# Antibody variants against a DUF1858 domain-containing protein

The target is a DUF1858 domain-containing protein from Lactobacillales.

Target sequence: MLDNRINIDQPVYKMIQDHPEILDVLVELGFEPLANPTLLQSVGRVTSLRQGAKIINKPLASIIENLEWNGYQIITNQDLTE

Starting antibody Fv, numbered sequentially along each chain: VH: QVQLQQSRAELARPGASVKMSCKASGYTFTSYLIQWVKQRPGQALEWIGYIIPHNGNTKNNQKFKDKATLTADKSSSTAYMQLSSLTSDDSAVYYCARNGSDEVYWGQGTTLTVSS VL: DIVLTQSPAILSVTPGDSVSLSCRASQSVRNALHWYQQRSHESPRLLITYTSTRASGIPSRFSGNGSGTDFTLNINSVETEDFGMYFCQQFKKLPWTFGGGTKLEIK

Predicted structure:
């Protein structure tokens, strides 16, 4: 059973592998390129959600709150180093 | 279009159980959670919990832990809530709702009346 | 549990008035707060998402502001279809909770 934790500092490809259902939510949030499998498997392997938020010019806090509304617990790389 | 169609009104006796349904259409059922909400006449909304249809995981309000059981059937795109050990306090309208980024889609509600 | 306290409980106004409805949280929810309208015998309707963003199709006379513990829903120039109940909901911490509601009624 997968937990609902989302690390916004890991590559989005990994995030979607662990949480395949999240793809539709991310596309709805403005990450439309993730719906292209070629881009997901290339750019998505090196781009985190935090970095993606900058690219689409969307506040990270807004993205976090949206994911919380969809039932995810948000963590960061800093959370993992404690 | 996104639509949540809830099952018909229920009349039940104290001590019984009922199972309500919430049939989803117009979107990928497994991509969004379904929350359940209780509203007694003239009263505020109470959050019962949610279910994540992809994996069946639930988060329940502790108040409803032994009262409400949330399930989902991916093959029929239907979420269910079973209420057990009914009392008159369970008489209410129950809503399902699908969360989303720009909108929340609500079912029309299912009225439960529990009377002796 | 995070308690959301809405005030006033009842707000009597004449169409054309501008009003503000309050929702206060017992601890910070940052911007994880939605506002809903519920007319008599209807399902709730999403008005304002994430404190301040209007949901799709919501008229511009509705606006939201605040952060943390103090939130406000503003209705500029109330119209007759605006009478009904208004609820806030926080989703920062489980269990998710709703406020007790404010009834907007005609004076």

All structures and outcomes described here are computed predictions, and none has been tested by experiment.

## The surroundings of target Trp69

The first mutant has glutamate in place of heavy-chain Ser101, which hydrogen-bonds to target Glu28 and Asn66, and methionine in place of heavy-chain Val104, which rests against target Trp69. Its predicted binding is far weaker than that of the starting design. No reliable bound arrangement emerges. Repulsion from target Glu28 and crowding by the longer methionine are both plausible causes.

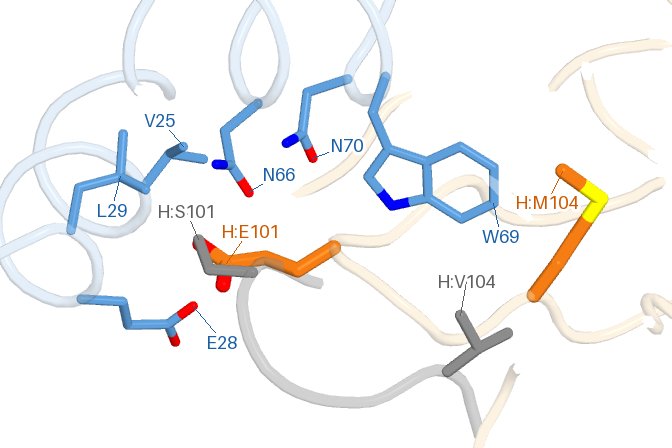
Heavy-chain Ser101 to glutamate and Val104 to methionine near target Glu28, Asn66 and Trp69, with old side chains gray, new ones orange and target residues blue. The close-ups each come from a single predicted structure, whose polar contacts are dashed; the discussion ignores those that don't recur across predictions.

The next mutant has tryptophan in place of light-chain Gln89, another neighbor of target Trp69. This form is predicted to grip the target less tightly. Its position on the target is uncertain, but a second bulky indole ring may not fit here.

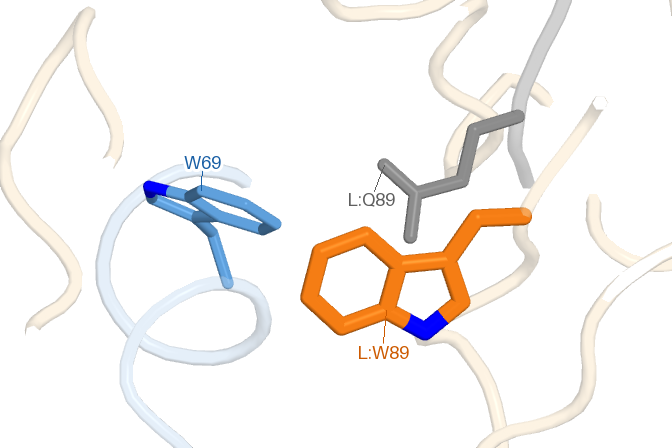
Light-chain Gln89 to tryptophan, beside target Trp69.

Arginine in place of light-chain Gln89 is then paired with glycine in place of heavy-chain Leu33, which touches target Asn70. The pair appears highly detrimental to predicted binding, and no dependable complex is obtained. Glycine removes a packing surface, while arginine may bury a charge beside target Trp69.

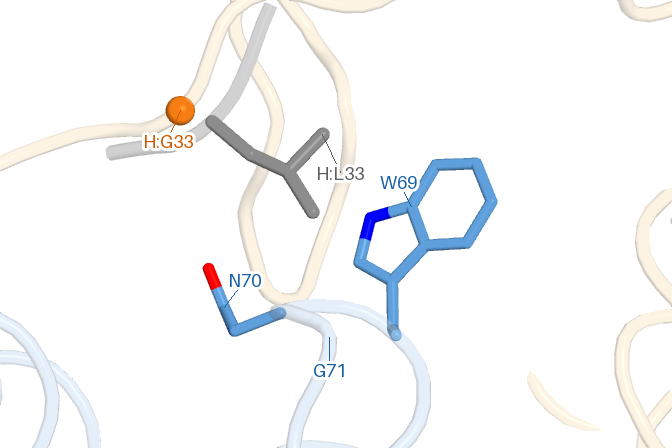
Heavy-chain Leu33 to glycine, overlaid on the earlier design's pose near target Trp69, Asn70 and Gly71.

Another mutant has aspartate in place of heavy-chain Tyr32 and glycine in place of heavy-chain Val104. The tyrosine lies against target Asp24 and Val25 and hydrogen-bonds to Glu28, while the valine meets target Trp69. Computed binding is much weaker than at the start. The new contacts are unresolved, but both changes remove bulk, and the aspartate would face an acidic patch.

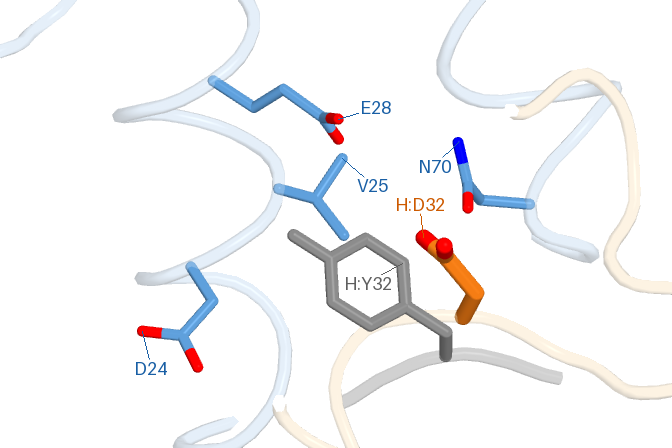
Heavy-chain Tyr32 to aspartate, overlaid on the earlier design's pose near target Asp24, Val25 and Glu28.

Heavy-chain Asn99 leans on target Trp69 and hydrogen-bonds to its backbone, and the backbone of light-chain Asn31 bonds to target Glu65. With glutamine in place of the former and aspartate in place of the latter, the antibody is expected to hold the target far less tightly. It cannot be placed reliably. The longer amide may miss its partner, or the added acid may repel the target's glutamate.

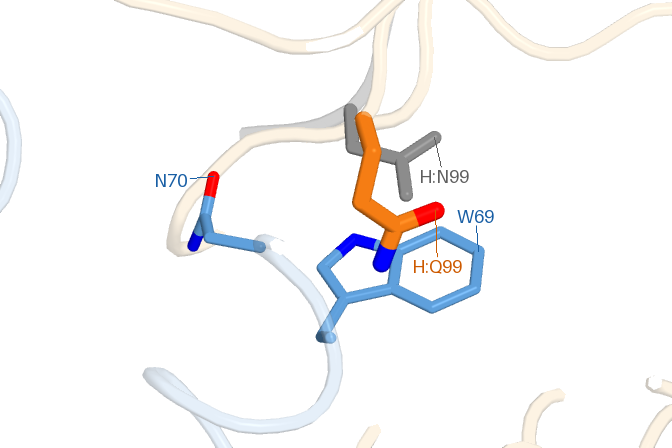
Heavy-chain Asn99 to glutamine, overlaid on the earlier design's pose near target Trp69 and Asn70.

Serine in place of heavy-chain Asn99 and leucine in place of light-chain Gln89 alter the neighbors of target Trp69 in both chains. Together they appear very harmful to modelled binding, so the starting design is retained. The geometry is again uncertain; losing either amide could disturb the fit around the target's ring.

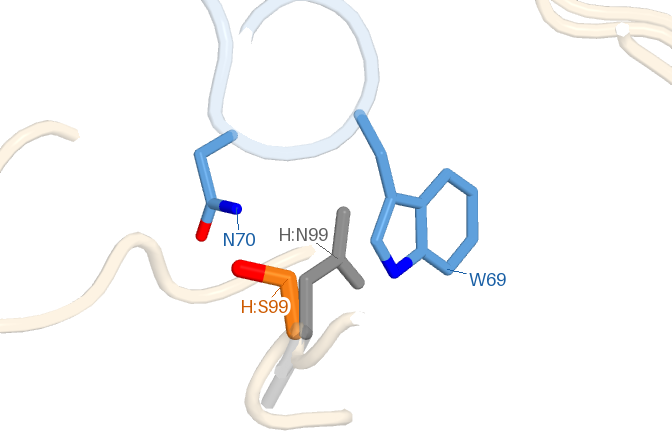
Heavy-chain Asn99 to serine, overlaid on the earlier design's pose near target Trp69 and Asn70.

## The first and second heavy-chain loops

The following mutant has phenylalanine in place of heavy-chain Ile52, which only grazes target Asn4, and tyrosine in place of heavy-chain His54, which lies against target Glu21. Its predicted binding is stronger than that of the starting design, and both changes are carried forward. The phenylalanine reaches target Glu21 and Tyr72, while the tyrosine keeps the histidine's contact. The larger rings probably cover this surface more fully, although their contributions cannot be separated.

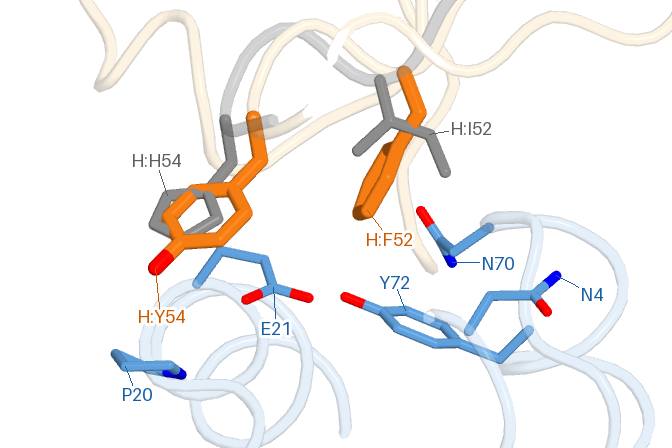
Heavy-chain Ile52 to phenylalanine and His54 to tyrosine, near target Asn4, Glu21 and Tyr72.

Leucine is next introduced in place of heavy-chain Asn55, which makes marginal contact with target Asp3. This form is predicted to grip far less tightly than the best design so far, and it yields no trustworthy complex. So slight an original contact does not explain the loss.

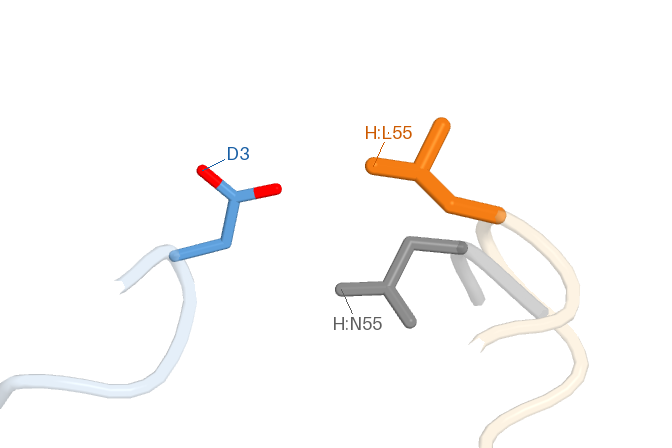
Heavy-chain Asn55 to leucine, overlaid on the earlier design's pose near target Asp3.

Aspartate in place of heavy-chain Thr30, which brushes target Glu21, accompanies serine in place of heavy-chain Tyr32, which covers target Asp24, Val25 and Glu28. The combination appears strongly detrimental to computed binding. Neither new residue keeps a stable target contact. Loss of the ring, extra negative charge or both seem to outweigh the relief of a close approach between heavy-chain Asp102 and target Glu28.

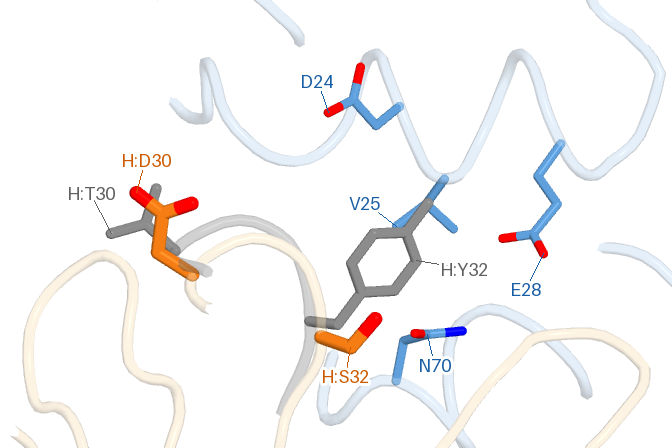
Heavy-chain Tyr32 to serine and Thr30 to aspartate, with target Asp24, Val25 and Glu28.

The next mutant has only isoleucine in place of heavy-chain Leu33, which rests on target Asn70. Its predicted binding exceeds that of the best design so far, and the change is kept. The isoleucine touches both Asn70 and Gly71 of the target, and its backbone hydrogen-bonds to the former. Branching nearer the backbone probably seats this loop better.

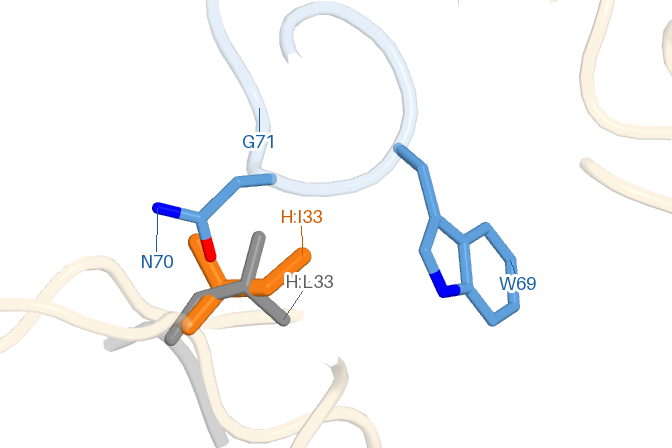
Heavy-chain Leu33 to isoleucine, near target Trp69, Asn70 and Gly71.

Leucine in place of heavy-chain Asn55, which now touches target Leu2, is combined with glycine in place of heavy-chain Glu103, which has no consistent target partner. This form is expected to grip much less tightly. The antibody shifts, with the leucine meeting target Pro20 and Glu21 and the glycine skimming target Trp69. New hydrogen bonds form elsewhere, but those from heavy-chain Thr28 and Ser31 disappear, suggesting that the shift unseats the first loop.

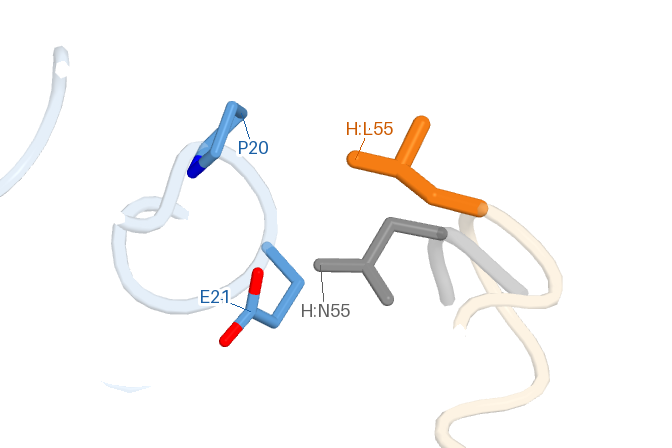
Heavy-chain Asn55 to leucine near target Pro20 and Glu21, with the old binder overlaid on the new pose.

Another mutant has leucine in place of heavy-chain Ile33, the partner of target Asn70 and Gly71, and alanine in place of light-chain Thr51, which lacks a lasting target contact. These changes appear very damaging to predicted binding. The leucine still touches target Asn70 but loses the backbone bond and the contact with target Gly71. This agrees with the earlier preference for isoleucine, although the alanine may also contribute.

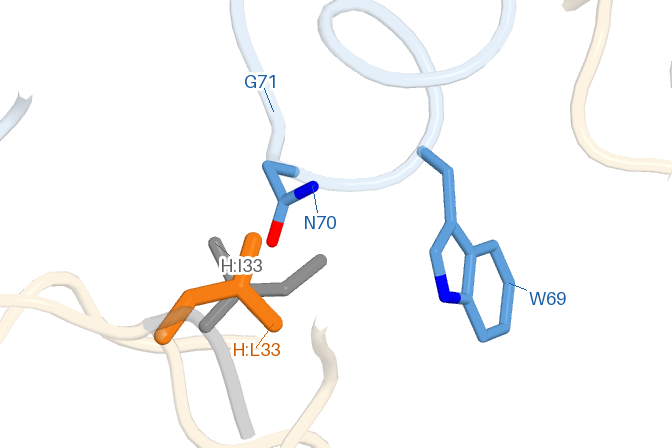
Heavy-chain Ile33 to leucine, near target Trp69, Asn70 and Gly71.

## The third heavy-chain loop and the rim of the interface

Heavy-chain Ser101 by now only lightly touches target Glu28, Leu29 and Asn66, and heavy-chain Asp102 has no stable target partner. With proline in place of the serine and serine in place of the aspartate, predicted binding is stronger than that of the best design so far, and both changes are retained. The proline nestles among target Val25, Glu28, Leu29 and Asn66, while the new serine bonds to target Glu28 through both backbone and side chain. Light-chain Arg30 also gains a salt bridge to target Glu65. Better packing, a stiffer loop and the removal of an acid near target Glu28 could each help.

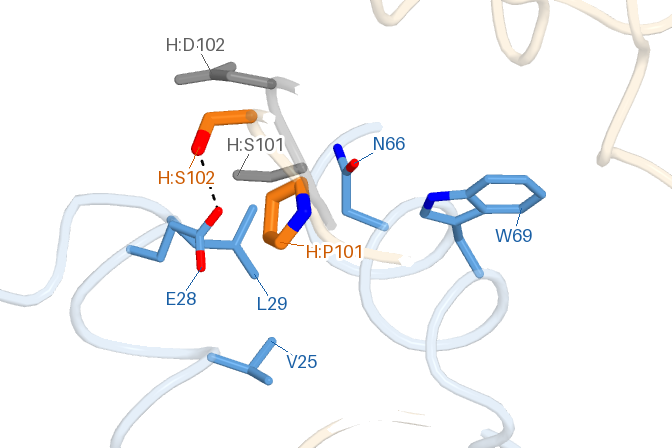
Heavy-chain Ser101 to proline and Asp102 to serine, near target Val25, Glu28, Leu29 and Asn66.

Histidine in place of heavy-chain Tyr54, which spans target Pro20 and Glu21, is paired with arginine in place of light-chain Lys92, which forms a salt bridge with target Glu65. This form is modelled to grip less tightly. The histidine reaches only target Glu21, the arginine finds no steady partner, and light-chain Arg30 loses its salt bridge too. Ring size may matter, and conserving a charge does not guarantee its pairing.

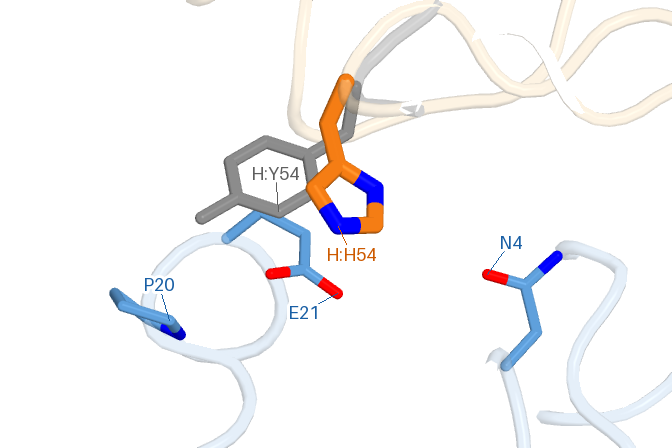
Heavy-chain Tyr54 to histidine, near target Asn4, Pro20 and Glu21.

The next mutant has tyrosine in place of heavy-chain Phe52, which contacts target Asn4, Glu21 and Tyr72, and asparagine in place of light-chain Phe91, which contacts target Glu65 and Trp69. The pair appears detrimental to predicted binding. The tyrosine loses touch with target Glu21 and the asparagine with target Glu65. New hydrogen bonds from light-chain Asn31 and Tyr50 apparently do not make up for the reduced packing.

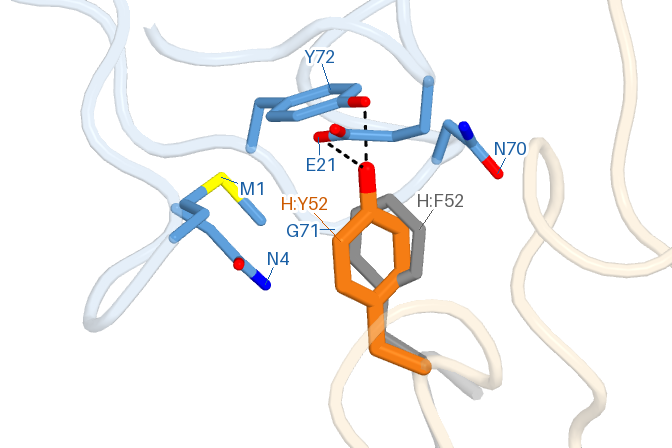
Heavy-chain Phe52 to tyrosine, near target Asn4, Glu21 and Tyr72.

Tyrosine in place of heavy-chain Asn55, which touches target Leu2 and bonds to target Asn4, accompanies isoleucine in place of heavy-chain Pro101, which sits among target Val25, Glu28, Leu29 and Asn66. Computed binding is on par with that of the best design so far, and neither change is adopted. The isoleucine keeps the proline's partners, while the tyrosine spreads across the target's amino-terminal residues and bonds to its His19 and Glu21. These gains may be offset by the loss of hydrogen bonds from heavy-chain Thr28 and the backbone of heavy-chain Ser102.

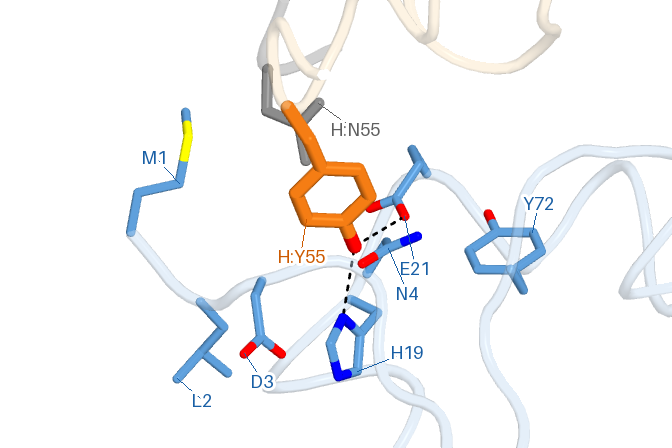
Heavy-chain Asn55 to tyrosine, near target Leu2, Asp3, Asn4, His19 and Glu21.

Methionine in place of heavy-chain Phe52, the ring against target Asn4, Glu21 and Tyr72, is combined with asparagine in place of heavy-chain Gly100, whose backbone bonds to target Trp69. This form is predicted to grip far less tightly. The methionine exchanges contact with target Glu21 for target Gly71. The asparagine keeps the backbone bond but presses on target Glu28, which loses its hydrogen bonds to heavy-chain Ser102. Crowding in this loop, loss of the aromatic ring or both may be responsible.

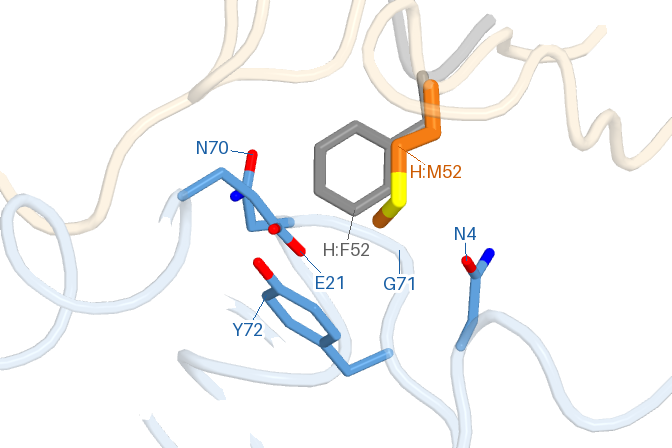
Heavy-chain Phe52 to methionine, near target Asn4, Glu21, Gly71 and Tyr72.

## The interface as a whole

The best design overall carries heavy-chain Ile33, Phe52, Tyr54, Pro101 and Ser102 with an unchanged light chain, and its predicted binding is far stronger than at the start.

Final sequence: VH: QVQLQQSRAELARPGASVKMSCKASGYTFTSYIIQWVKQRPGQALEWIGYIFPYNGNTKNNQKFKDKATLTADKSSSTAYMQLSSLTSDDSAVYYCARNGPSEVYWGQGTTLTVSS VL: DIVLTQSPAILSVTPGDSVSLSCRASQSVRNALHWYQQRSHESPRLLITYTSTRASGIPSRFSGNGSGTDFTLNINSVETEDFGMYFCQQFKKLPWTFGGGTKLEIK

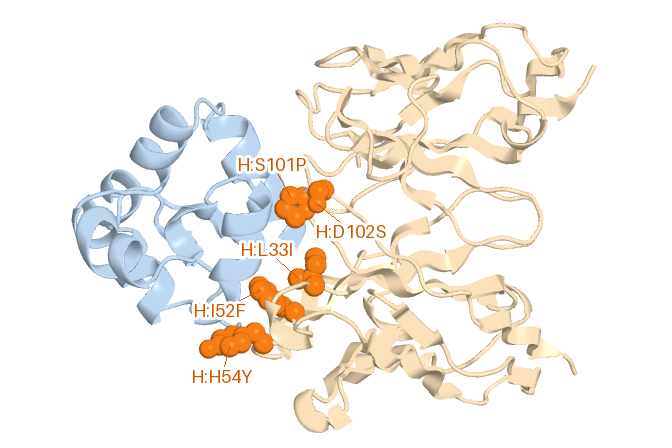
The final complex, with the target pale blue, the binder pale orange and the side chains that differ from the start as orange spheres.

The predictions favor a binder that encloses target Trp69 with heavy-chain Asn99, Gly100 and Val104 and light-chain His34, Gln89, Phe91 and Trp96. Every mutant that alters this lining fares worse, although only tryptophan at light-chain position 89 is tested alone.

Along the target's acidic helix, they favor an aromatic ring at heavy-chain position 32, a nonpolar residue such as proline or perhaps isoleucine at 101, and a small, neutral hydrogen-bond donor at 102. Isoleucine suits heavy-chain position 33 better than leucine, and phenylalanine and tyrosine are the preferred pair at heavy-chain positions 52 and 54, around target Glu21. Light-chain Arg30 and Lys92 supply positive charge opposite target Glu65.

Heavy-chain position 55 seems to need a side chain capable of hydrogen bonding, since asparagine serves and tyrosine is tolerated in combination, whereas leucine is disfavored. The predictions also argue against placing acids near the target's carboxylates, trading the contacting aromatic rings for small polar groups, and crowding or hollowing the pocket around target Trp69.